# Variants of a nanobody against Paenibacillus RelE

The surface covered by the nanobody combined the helices of the Paenibacillus addiction module toxin RelE with a strand near its N terminus, presenting a mixture of nonpolar and charged side chains. All structures were modeled and all effects on binding estimated from them, without experimental testing.

Target sequence: MFKVIVYEDDQGYSPFEKFYNELDEKARTDKSARGLIKKLNYCIGILSEGGTRAGEKFTKHIQGKLWELRPDDHRVFFFLWNGNHIVLLHSFRKETKKTPKAEIEKAQRELEDWVSRHGH

Starting nanobody sequence: QVQLVESGGGLVQAGGSLRLSCAASGSTLLIIIMGWYRQAPGKQRELVAAIRRSGSTDYADSVKGRFTISRGNAKNTVYLQMNSLSVEDTAVYYCAARDISSGGQGLGEDSFGYWGQGTQVTVSS

This is the structural model for those sequences.
Amino acid sequence: MFKVIVYEDDQGYSPFEKFYNELDEKARTDKSARGLIKKLNYCIGILSEGGTRAGEKFTKHIQGKLWELRPDDHRVFFFLWNGNHIVLLHSFRKETKKTPKAEIEKAQRELEDWVSRHGH
Amino acid sequence: QVQLVESGGGLVQAGGSLRLSCAASGSTLLIIIMGWYRQAPGKQRELVAAIRRSGSTDYADSVKGRFTISRGNAKNTVYLQMNSLSVEDTAVYYCAARDISSGGQGLGEDSFGYWGQGTQVTVSS
């Protein structure tokens, strides 16, 4: 069992939290957003139970410690931290088969920022 | 580690009003639902009200129209406005929170991983 937490920068801003709040608000009136938030919650629950052992249906290794969670057409970058934590970094909507290099680089910077302030 | 701190309980006359507050602190967890449970002497703990990050709310039938749950401007803060109180509302009121890692959608007691210490509300006749 893993504790799922969200990345925050040194100002307390979390890109994933912002994404989640916007999606949850949209879900009040939008069926597609309701579907996505249900799938996201389900995938995060699976991740919490099994970590990266949840399988390639749910997770994919990107590079080094960086992984992605795969709810529908969205991707959520994350990494394992402190033995029993999962840190959610940010989300994007995947429009092509390959994860964009810029999104990977952003996630890597978020991971490095977290670790520099909180340790491994 | 998350700590939930309730305040606002006390003694009030029947027909009166009381406002409870709860704040969650010290956490990078994404708390997705906050709510209030209560437990009267000799009774099971029961849901009173819950609120999602979207502002969507759920209420027990016994409090609908009298109690209002709302989110505060401060991160992870909720209020319970209790109007038209009666002696049947006398209980210990607990703040509860559920983070995103729980994966489910229910409002059952088991779905809430974080609990406050409770605040006593006593309604005199």

Numbering ran sequentially along each chain and followed no antibody scheme. Each round was built on, and compared with, the best design so far, called the parent.

## CDR1 and its surroundings

Round 1 made the CDR1 edit T28W, at a threonine whose main chain hydrogen-bonded to that of target V6. The variant was predicted to bind more tightly and became the parent. The tryptophan kept that bond and lay against target I5, E8, W81, W114 and H118. Its broad ring probably buried a partly aromatic patch that threonine was too small to cover.

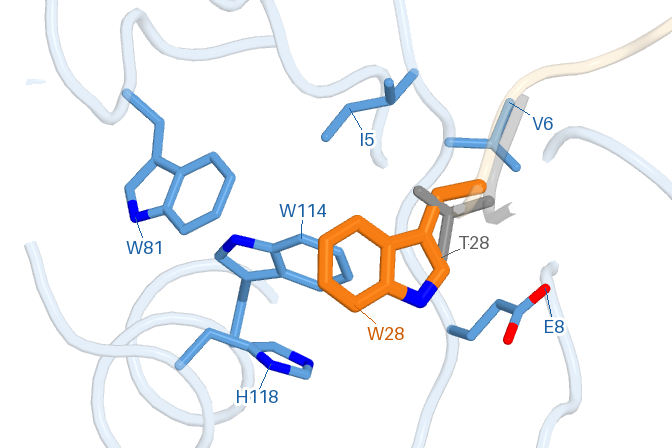
T28W beside target I5, V6, E8, W81, W114 and H118, with the old side chain gray, the new one orange and target residues blue. Each close-up shows one of several predicted models, with close polar atoms joined by dashes; the description keeps to bonds found in a majority of the models.

Round 2 combined W28K with G103A and Q105Y in CDR3. The tryptophan had covered the aromatic patch, while G103 had grazed target N41, Y42 and G45, and Q105 target I37, K38 and N41. Together the edits were predicted to be very harmful. The lysine retained only target W114 and H118, the alanine brushed target G45, and the tyrosine found no lasting contact. Loss of the ring and its main-chain bond was a plausible cause, though not an isolated one.

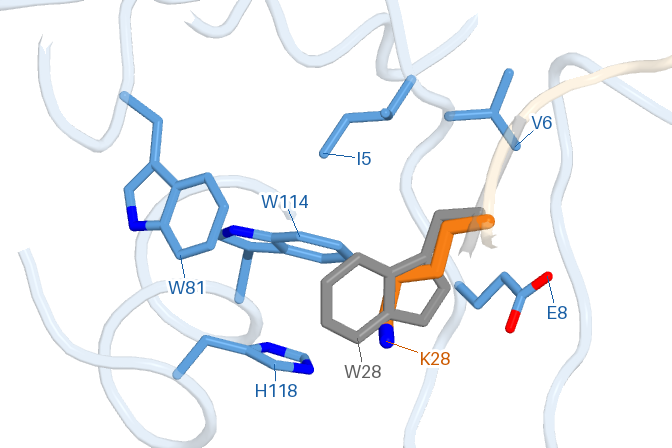
W28K with target I5, V6, W81, W114 and H118.

In round 3, I32F replaced a CDR1 isoleucine that rested on target Y20. The result was far inferior by the score, and the nanobody could not be placed reliably on the target. The larger, rigid ring may not have fitted, but no dependable contacts were available to show this.

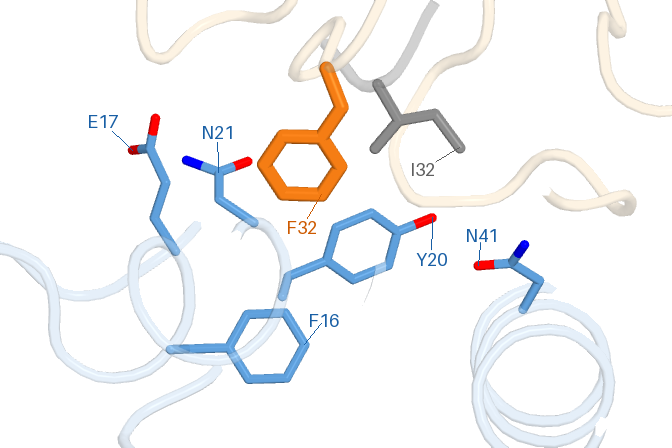
I32F with target F16, E17, Y20, N21 and N41.

Round 4 tried W28D, exchanging the ring on the aromatic patch for a short acidic group. This design was predicted to bind more weakly. Aspartate touched only target I5 and lacked the bond to target V6, and its charge was probably a poor match for the largely nonpolar surface.

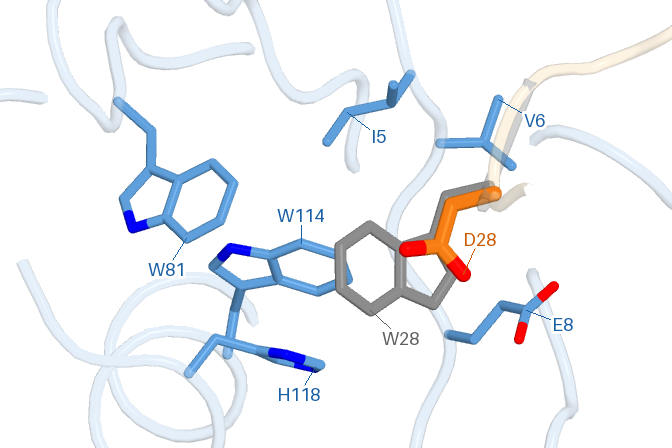
W28D with target I5, V6, E8, W81 and W114.

## The CDR loops along the target helices and strand

In round 5, S56G removed a CDR2 side chain that had leaned on target R28. The edit was predicted to be harmless but offered no gain, so the parent stayed. Glycine made no persistent contact, suggesting that the serine's packing contributed little.

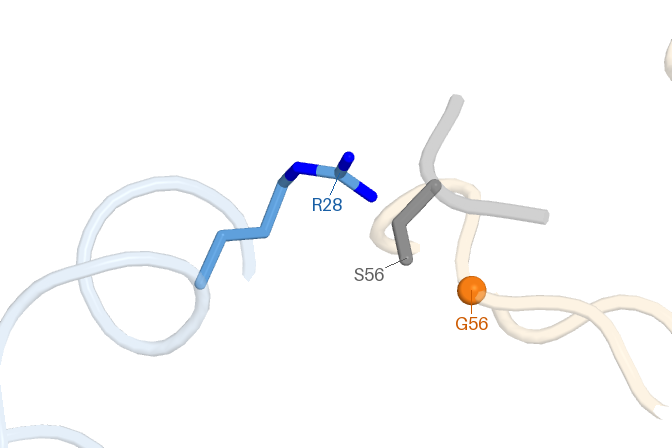
S56G beside target R28.

Round 6 joined W28P, at the aromatic patch, to R53N and I100T. Binder R53 had formed a salt bridge with target E17 and a hydrogen bond to target N21, and I100 had sat against target F16, Y20 and I44. Predicted binding was much weaker, and the nanobody shifted. Proline, which has no amide hydrogen to donate, only skimmed target V4 and I5, while the asparagine kept just target N21 and the threonine just target Y20. New polar contacts from CDR2 to target D24 and E25 apparently could not offset losses across the loops.

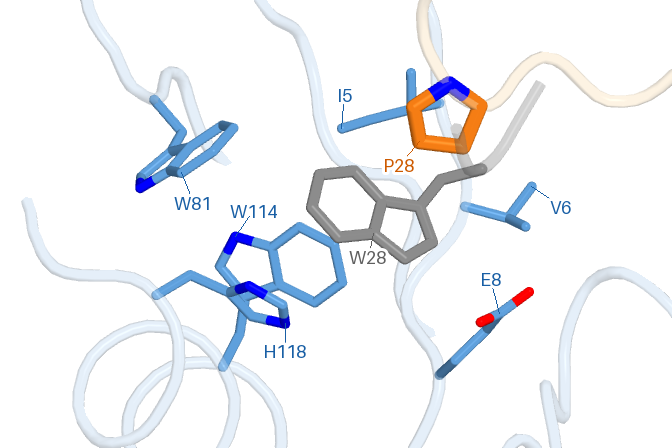
W28P with target I5, V6, W81, W114 and H118.

Round 7 introduced G103H where the glycine had lightly touched target N41, Y42 and G45. By the score, the variant was about level with the parent, which was retained. Histidine met target G45 and I46 and hydrogen-bonded to target E49, gains perhaps cancelled by the cost of stripping water from polar groups.

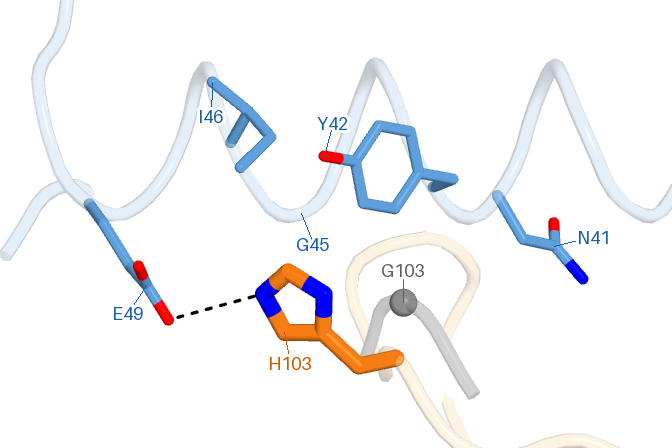
G103H with target N41, Y42, G45, I46 and E49.

Round 8 combined L29V, S54Y and Q105W. The leucine had contacted target K3, the serine had touched target D24 and E25 and hydrogen-bonded to the former, and the glutamine had grazed target I37, K38 and N41. The set was predicted to be neutral and was not kept. The tyrosine hydrogen-bonded to target D24 and E25, and the new tryptophan bonded to target D24 while spreading over target A27, R28, R34, I37 and K38. Losses in CDR1 may have balanced these gains: V29 left target K3, W28 lost target V6 and E8, and L30 lost target F16.

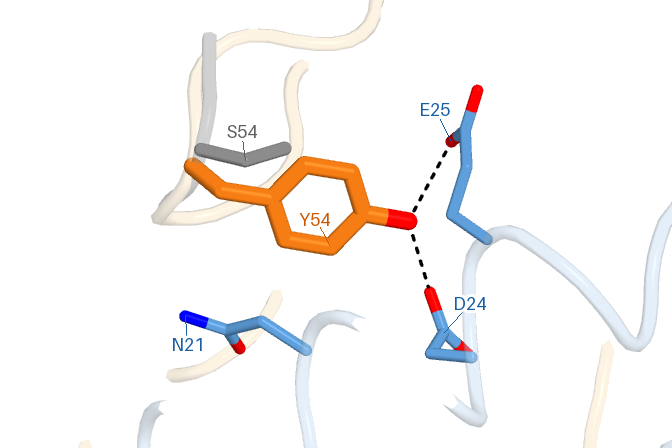
S54Y with target N21, D24 and E25, the old binder superimposed on the new pose.

In round 9, W28A cut the side chain on the aromatic patch back to a methyl group. The edit was predicted to be harmful. Alanine preserved the main-chain bond to target V6 but none of the packing, which implied that the ring itself supplied the advantage of tryptophan.

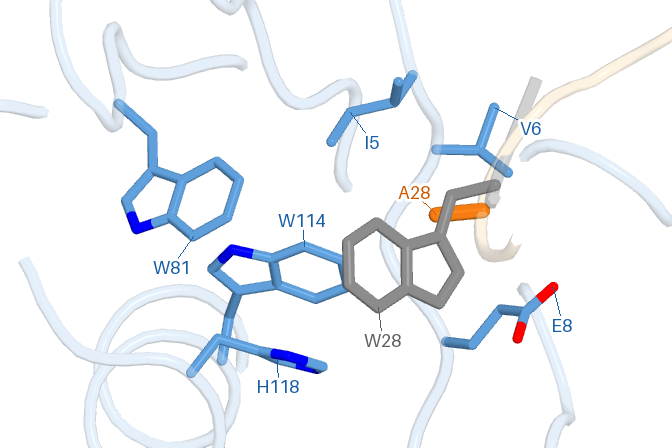
W28A with target I5, V6, W81, W114 and H118.

Round 10 made L29R, at the leucine lying against target K3. Predicted binding scarcely changed, and the parent stood. Arginine still lay against that lysine despite their like charges, possibly because water screened the repulsion.

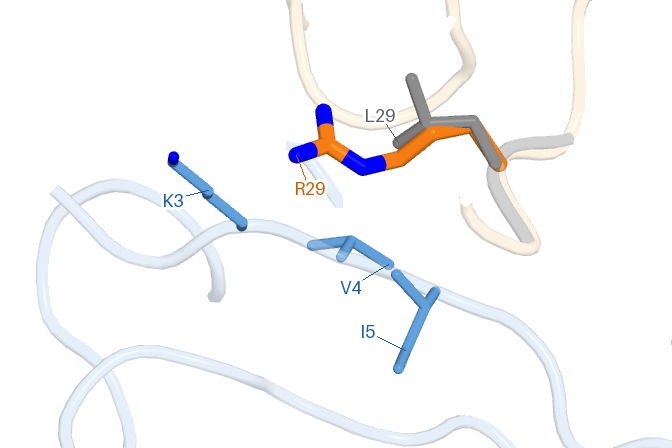
L29R beside target K3, V4 and I5.

Round 11 tested I100L, at the CDR3 isoleucine touching target F16, Y20 and I44. The swap was predicted to be harmless, though it was not adopted. Leucine held target Y20 and I44 but not F16, and binder S101 traded its packing on target V4 for a hydrogen bond to that residue's main chain. A nonpolar side chain of the same size seemed sufficient.

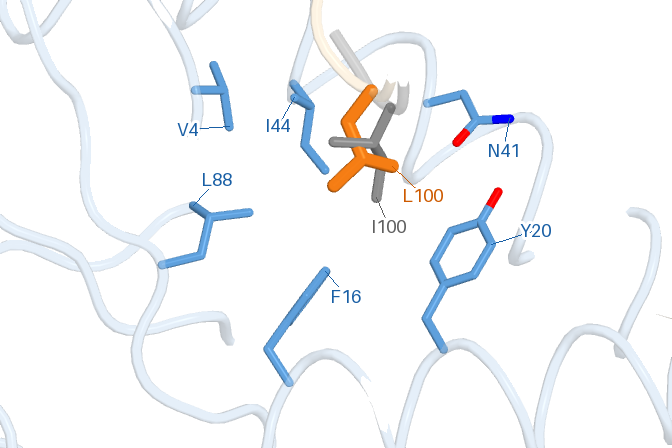
I100L with target V4, F16, Y20 and I44.

## CDR2 near target D24, and the flanking loops

Round 12 made the CDR2 edit R52N, where arginine had only just reached target D24. This variant was superior by the score and became the parent. Asparagine hydrogen-bonded to target D24, binder R53 gained a main-chain bond to the same residue, and S54 added a bond to target R28, although I100 lost target F16. The shorter side chain may have let the loop settle against the helix.

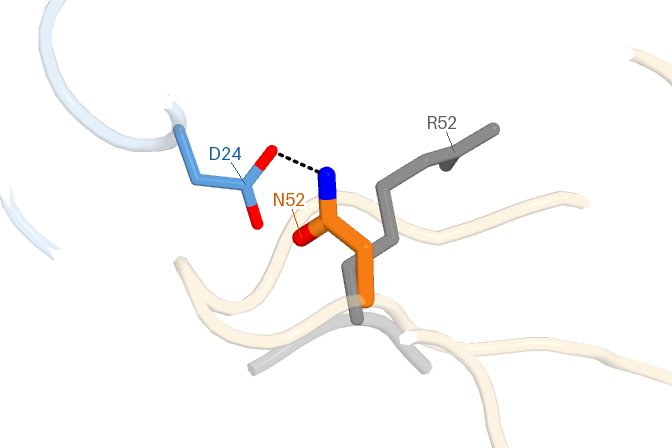
R52N beside target D24.

Round 13 applied G103H to the new parent, whose glycine still skimmed target N41, Y42 and G45. The edit was again predicted to make little difference and was left out. Histidine hydrogen-bonded to target E49 and the main chain of target G45, so added bonds alone did not ensure better predicted binding.

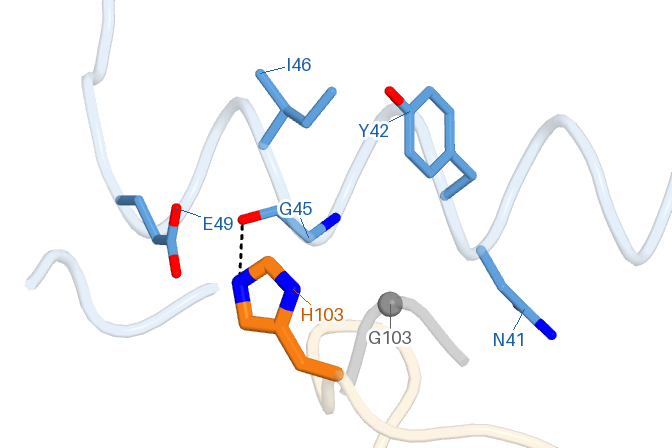
G103H with target N41, Y42, G45 and E49.

Round 14 brought together S56E, S101Y and Q105I. Binder S56 had brushed target R28, S101 had rested on target V4, and Q105 on target K38. The combination was predicted to be very harmful and gave no trustworthy arrangement of the complex. A bulky tyrosine might have crowded the target strand, but the cause could not be assigned.

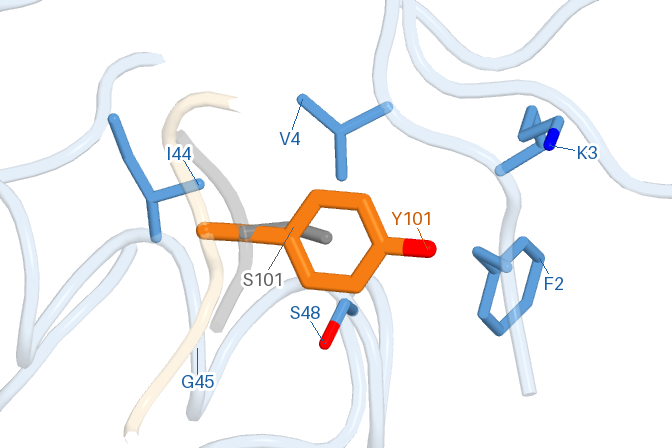
S101Y with target F2, K3, V4, I44, G45 and S48.

In round 15, W28R put a long, positive side chain in place of the ring on the aromatic patch. The design was inferior by the score. The arginine reached only target I5 and W114 and lacked the bond to target V6. Length was apparently no substitute for a broad, rigid face.

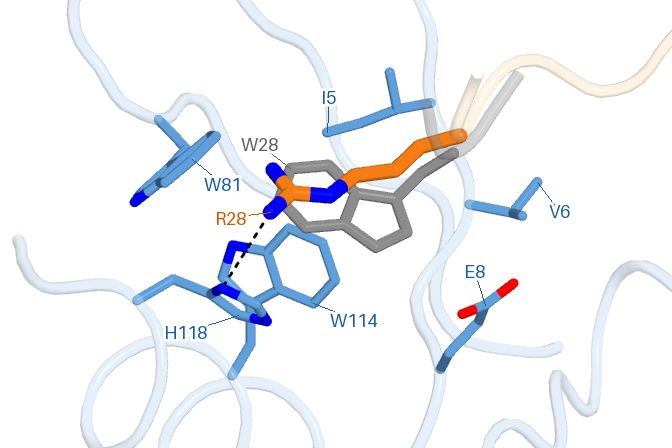
W28R with target I5, V6, E8, W81 and W114.

Round 16 combined N52R, D99V and S101V. The asparagine had hydrogen-bonded to target D24, while the aspartate had grazed target V4 and the serine had sat against it. The variant was predicted to bind much more weakly. Arginine hardly met target D24, and binder S54 lost its bonds to target R28. V99 had no stable partner, and V101 only brushed target G45 and S48. The valines may have disturbed CDR3 beside the strand, but their effect was not separated from that of the reversion.

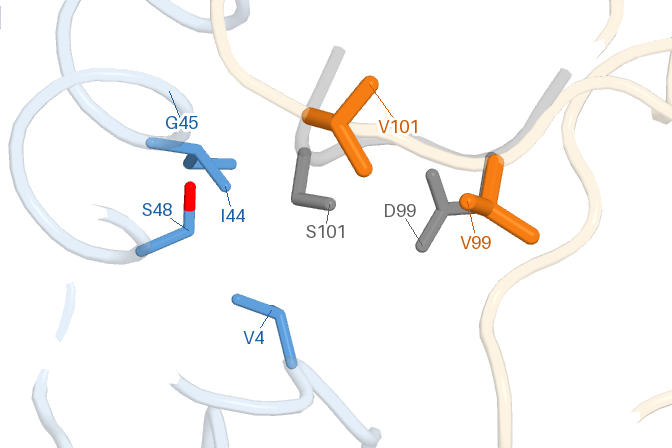
S101V and D99V with target V4, I44, G45 and S48.

Round 17 made W28L, N52K and D99W, at residues that had respectively covered the aromatic patch, bonded to target D24 and lightly touched target V4. By the score, the result was far inferior. Its placement on the target was too uncertain for contacts to explain the decline.

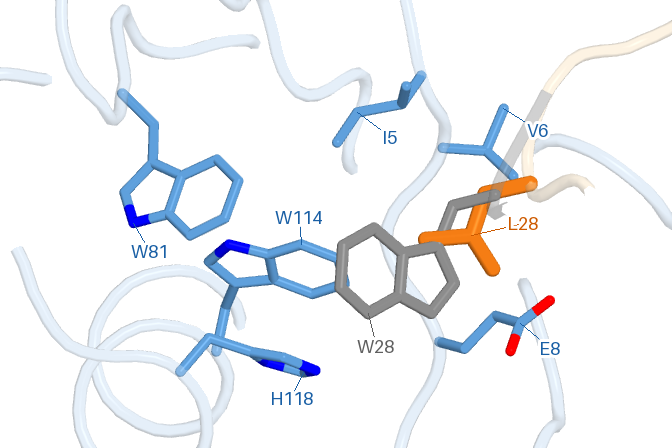
W28L with target I5, V6, W81, W114 and H118.

Round 18 combined N52R with G104N and Q105Y. Binder N52 had bonded to target D24, G104 had lacked a regular contact, and Q105 had lain on target K38. The design was predicted to bind more tightly and replaced the parent. The tyrosine hydrogen-bonded to target D24 and lay along target I37, K38 and N41, while R52 rested on target D24 and N104 grazed target N41. A ring tipped with a hydroxyl plausibly suited this mixed surface. However, the same tyrosine had failed to engage in round 2, so its placement probably depended on the other edits, and none could be credited alone.

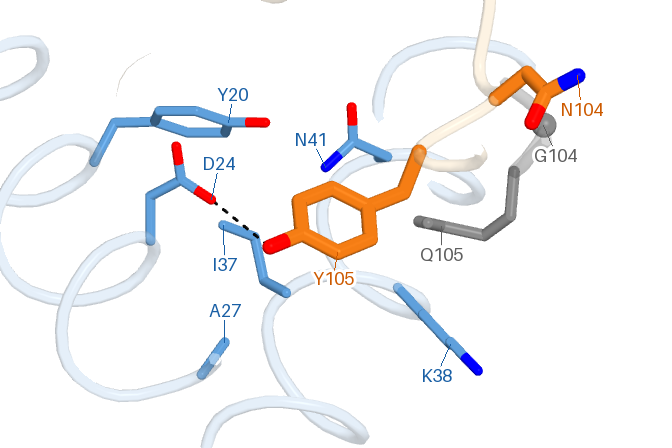
Q105Y and G104N with target D24, I37, K38 and N41.

## The whole interface

The round 18 design was the best overall, with a confidently modeled interface, and was predicted to bind far more tightly than the start. It carried T28W, G104N and Q105Y, position 52 having returned to arginine.

Final nanobody sequence: QVQLVESGGGLVQAGGSLRLSCAASGSWLLIIIMGWYRQAPGKQRELVAAIRRSGSTDYADSVKGRFTISRGNAKNTVYLQMNSLSVEDTAVYYCAARDISSGNYGLGEDSFGYWGQGTQVTVSS

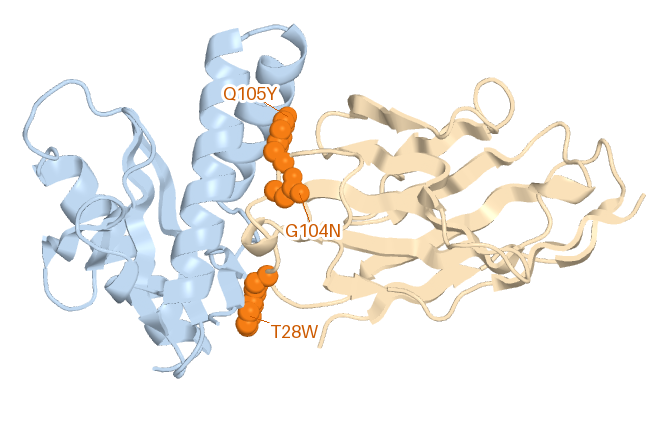
The final complex, with the target pale blue, the binder pale orange and side chains that differ from the start as orange spheres.

The predictions most clearly favored tryptophan at binder position 28, covering target I5, W81, W114 and H118 while its main chain paired with target V6. Aliphatic side chains at binder positions 30, 32 and 100 covered the area around target F16 and Y20, with leucine an acceptable alternative at 100. Polar CDR2 residues engaged target N21, D24 and R28, while binder R53 formed a salt bridge with target E17, and framework K75 with target E8 and E17. The roles of binder L30, R53, S54 and K75 were inferred from contacts, as none was edited alone. At position 52, asparagine was favored as a single edit, but arginine accompanied by N104 and Y105 did better still.

The predictions argued against small or charged residues at binder position 28, phenylalanine at 32 and, less certainly, nonpolar or bulky replacements at 99 and 101. They were indifferent to the single edits tried at 29, 56 and 103. Overall, they favored a binder that added contacts along the target helices while keeping CDR1 seated on the strand and its aromatic patch.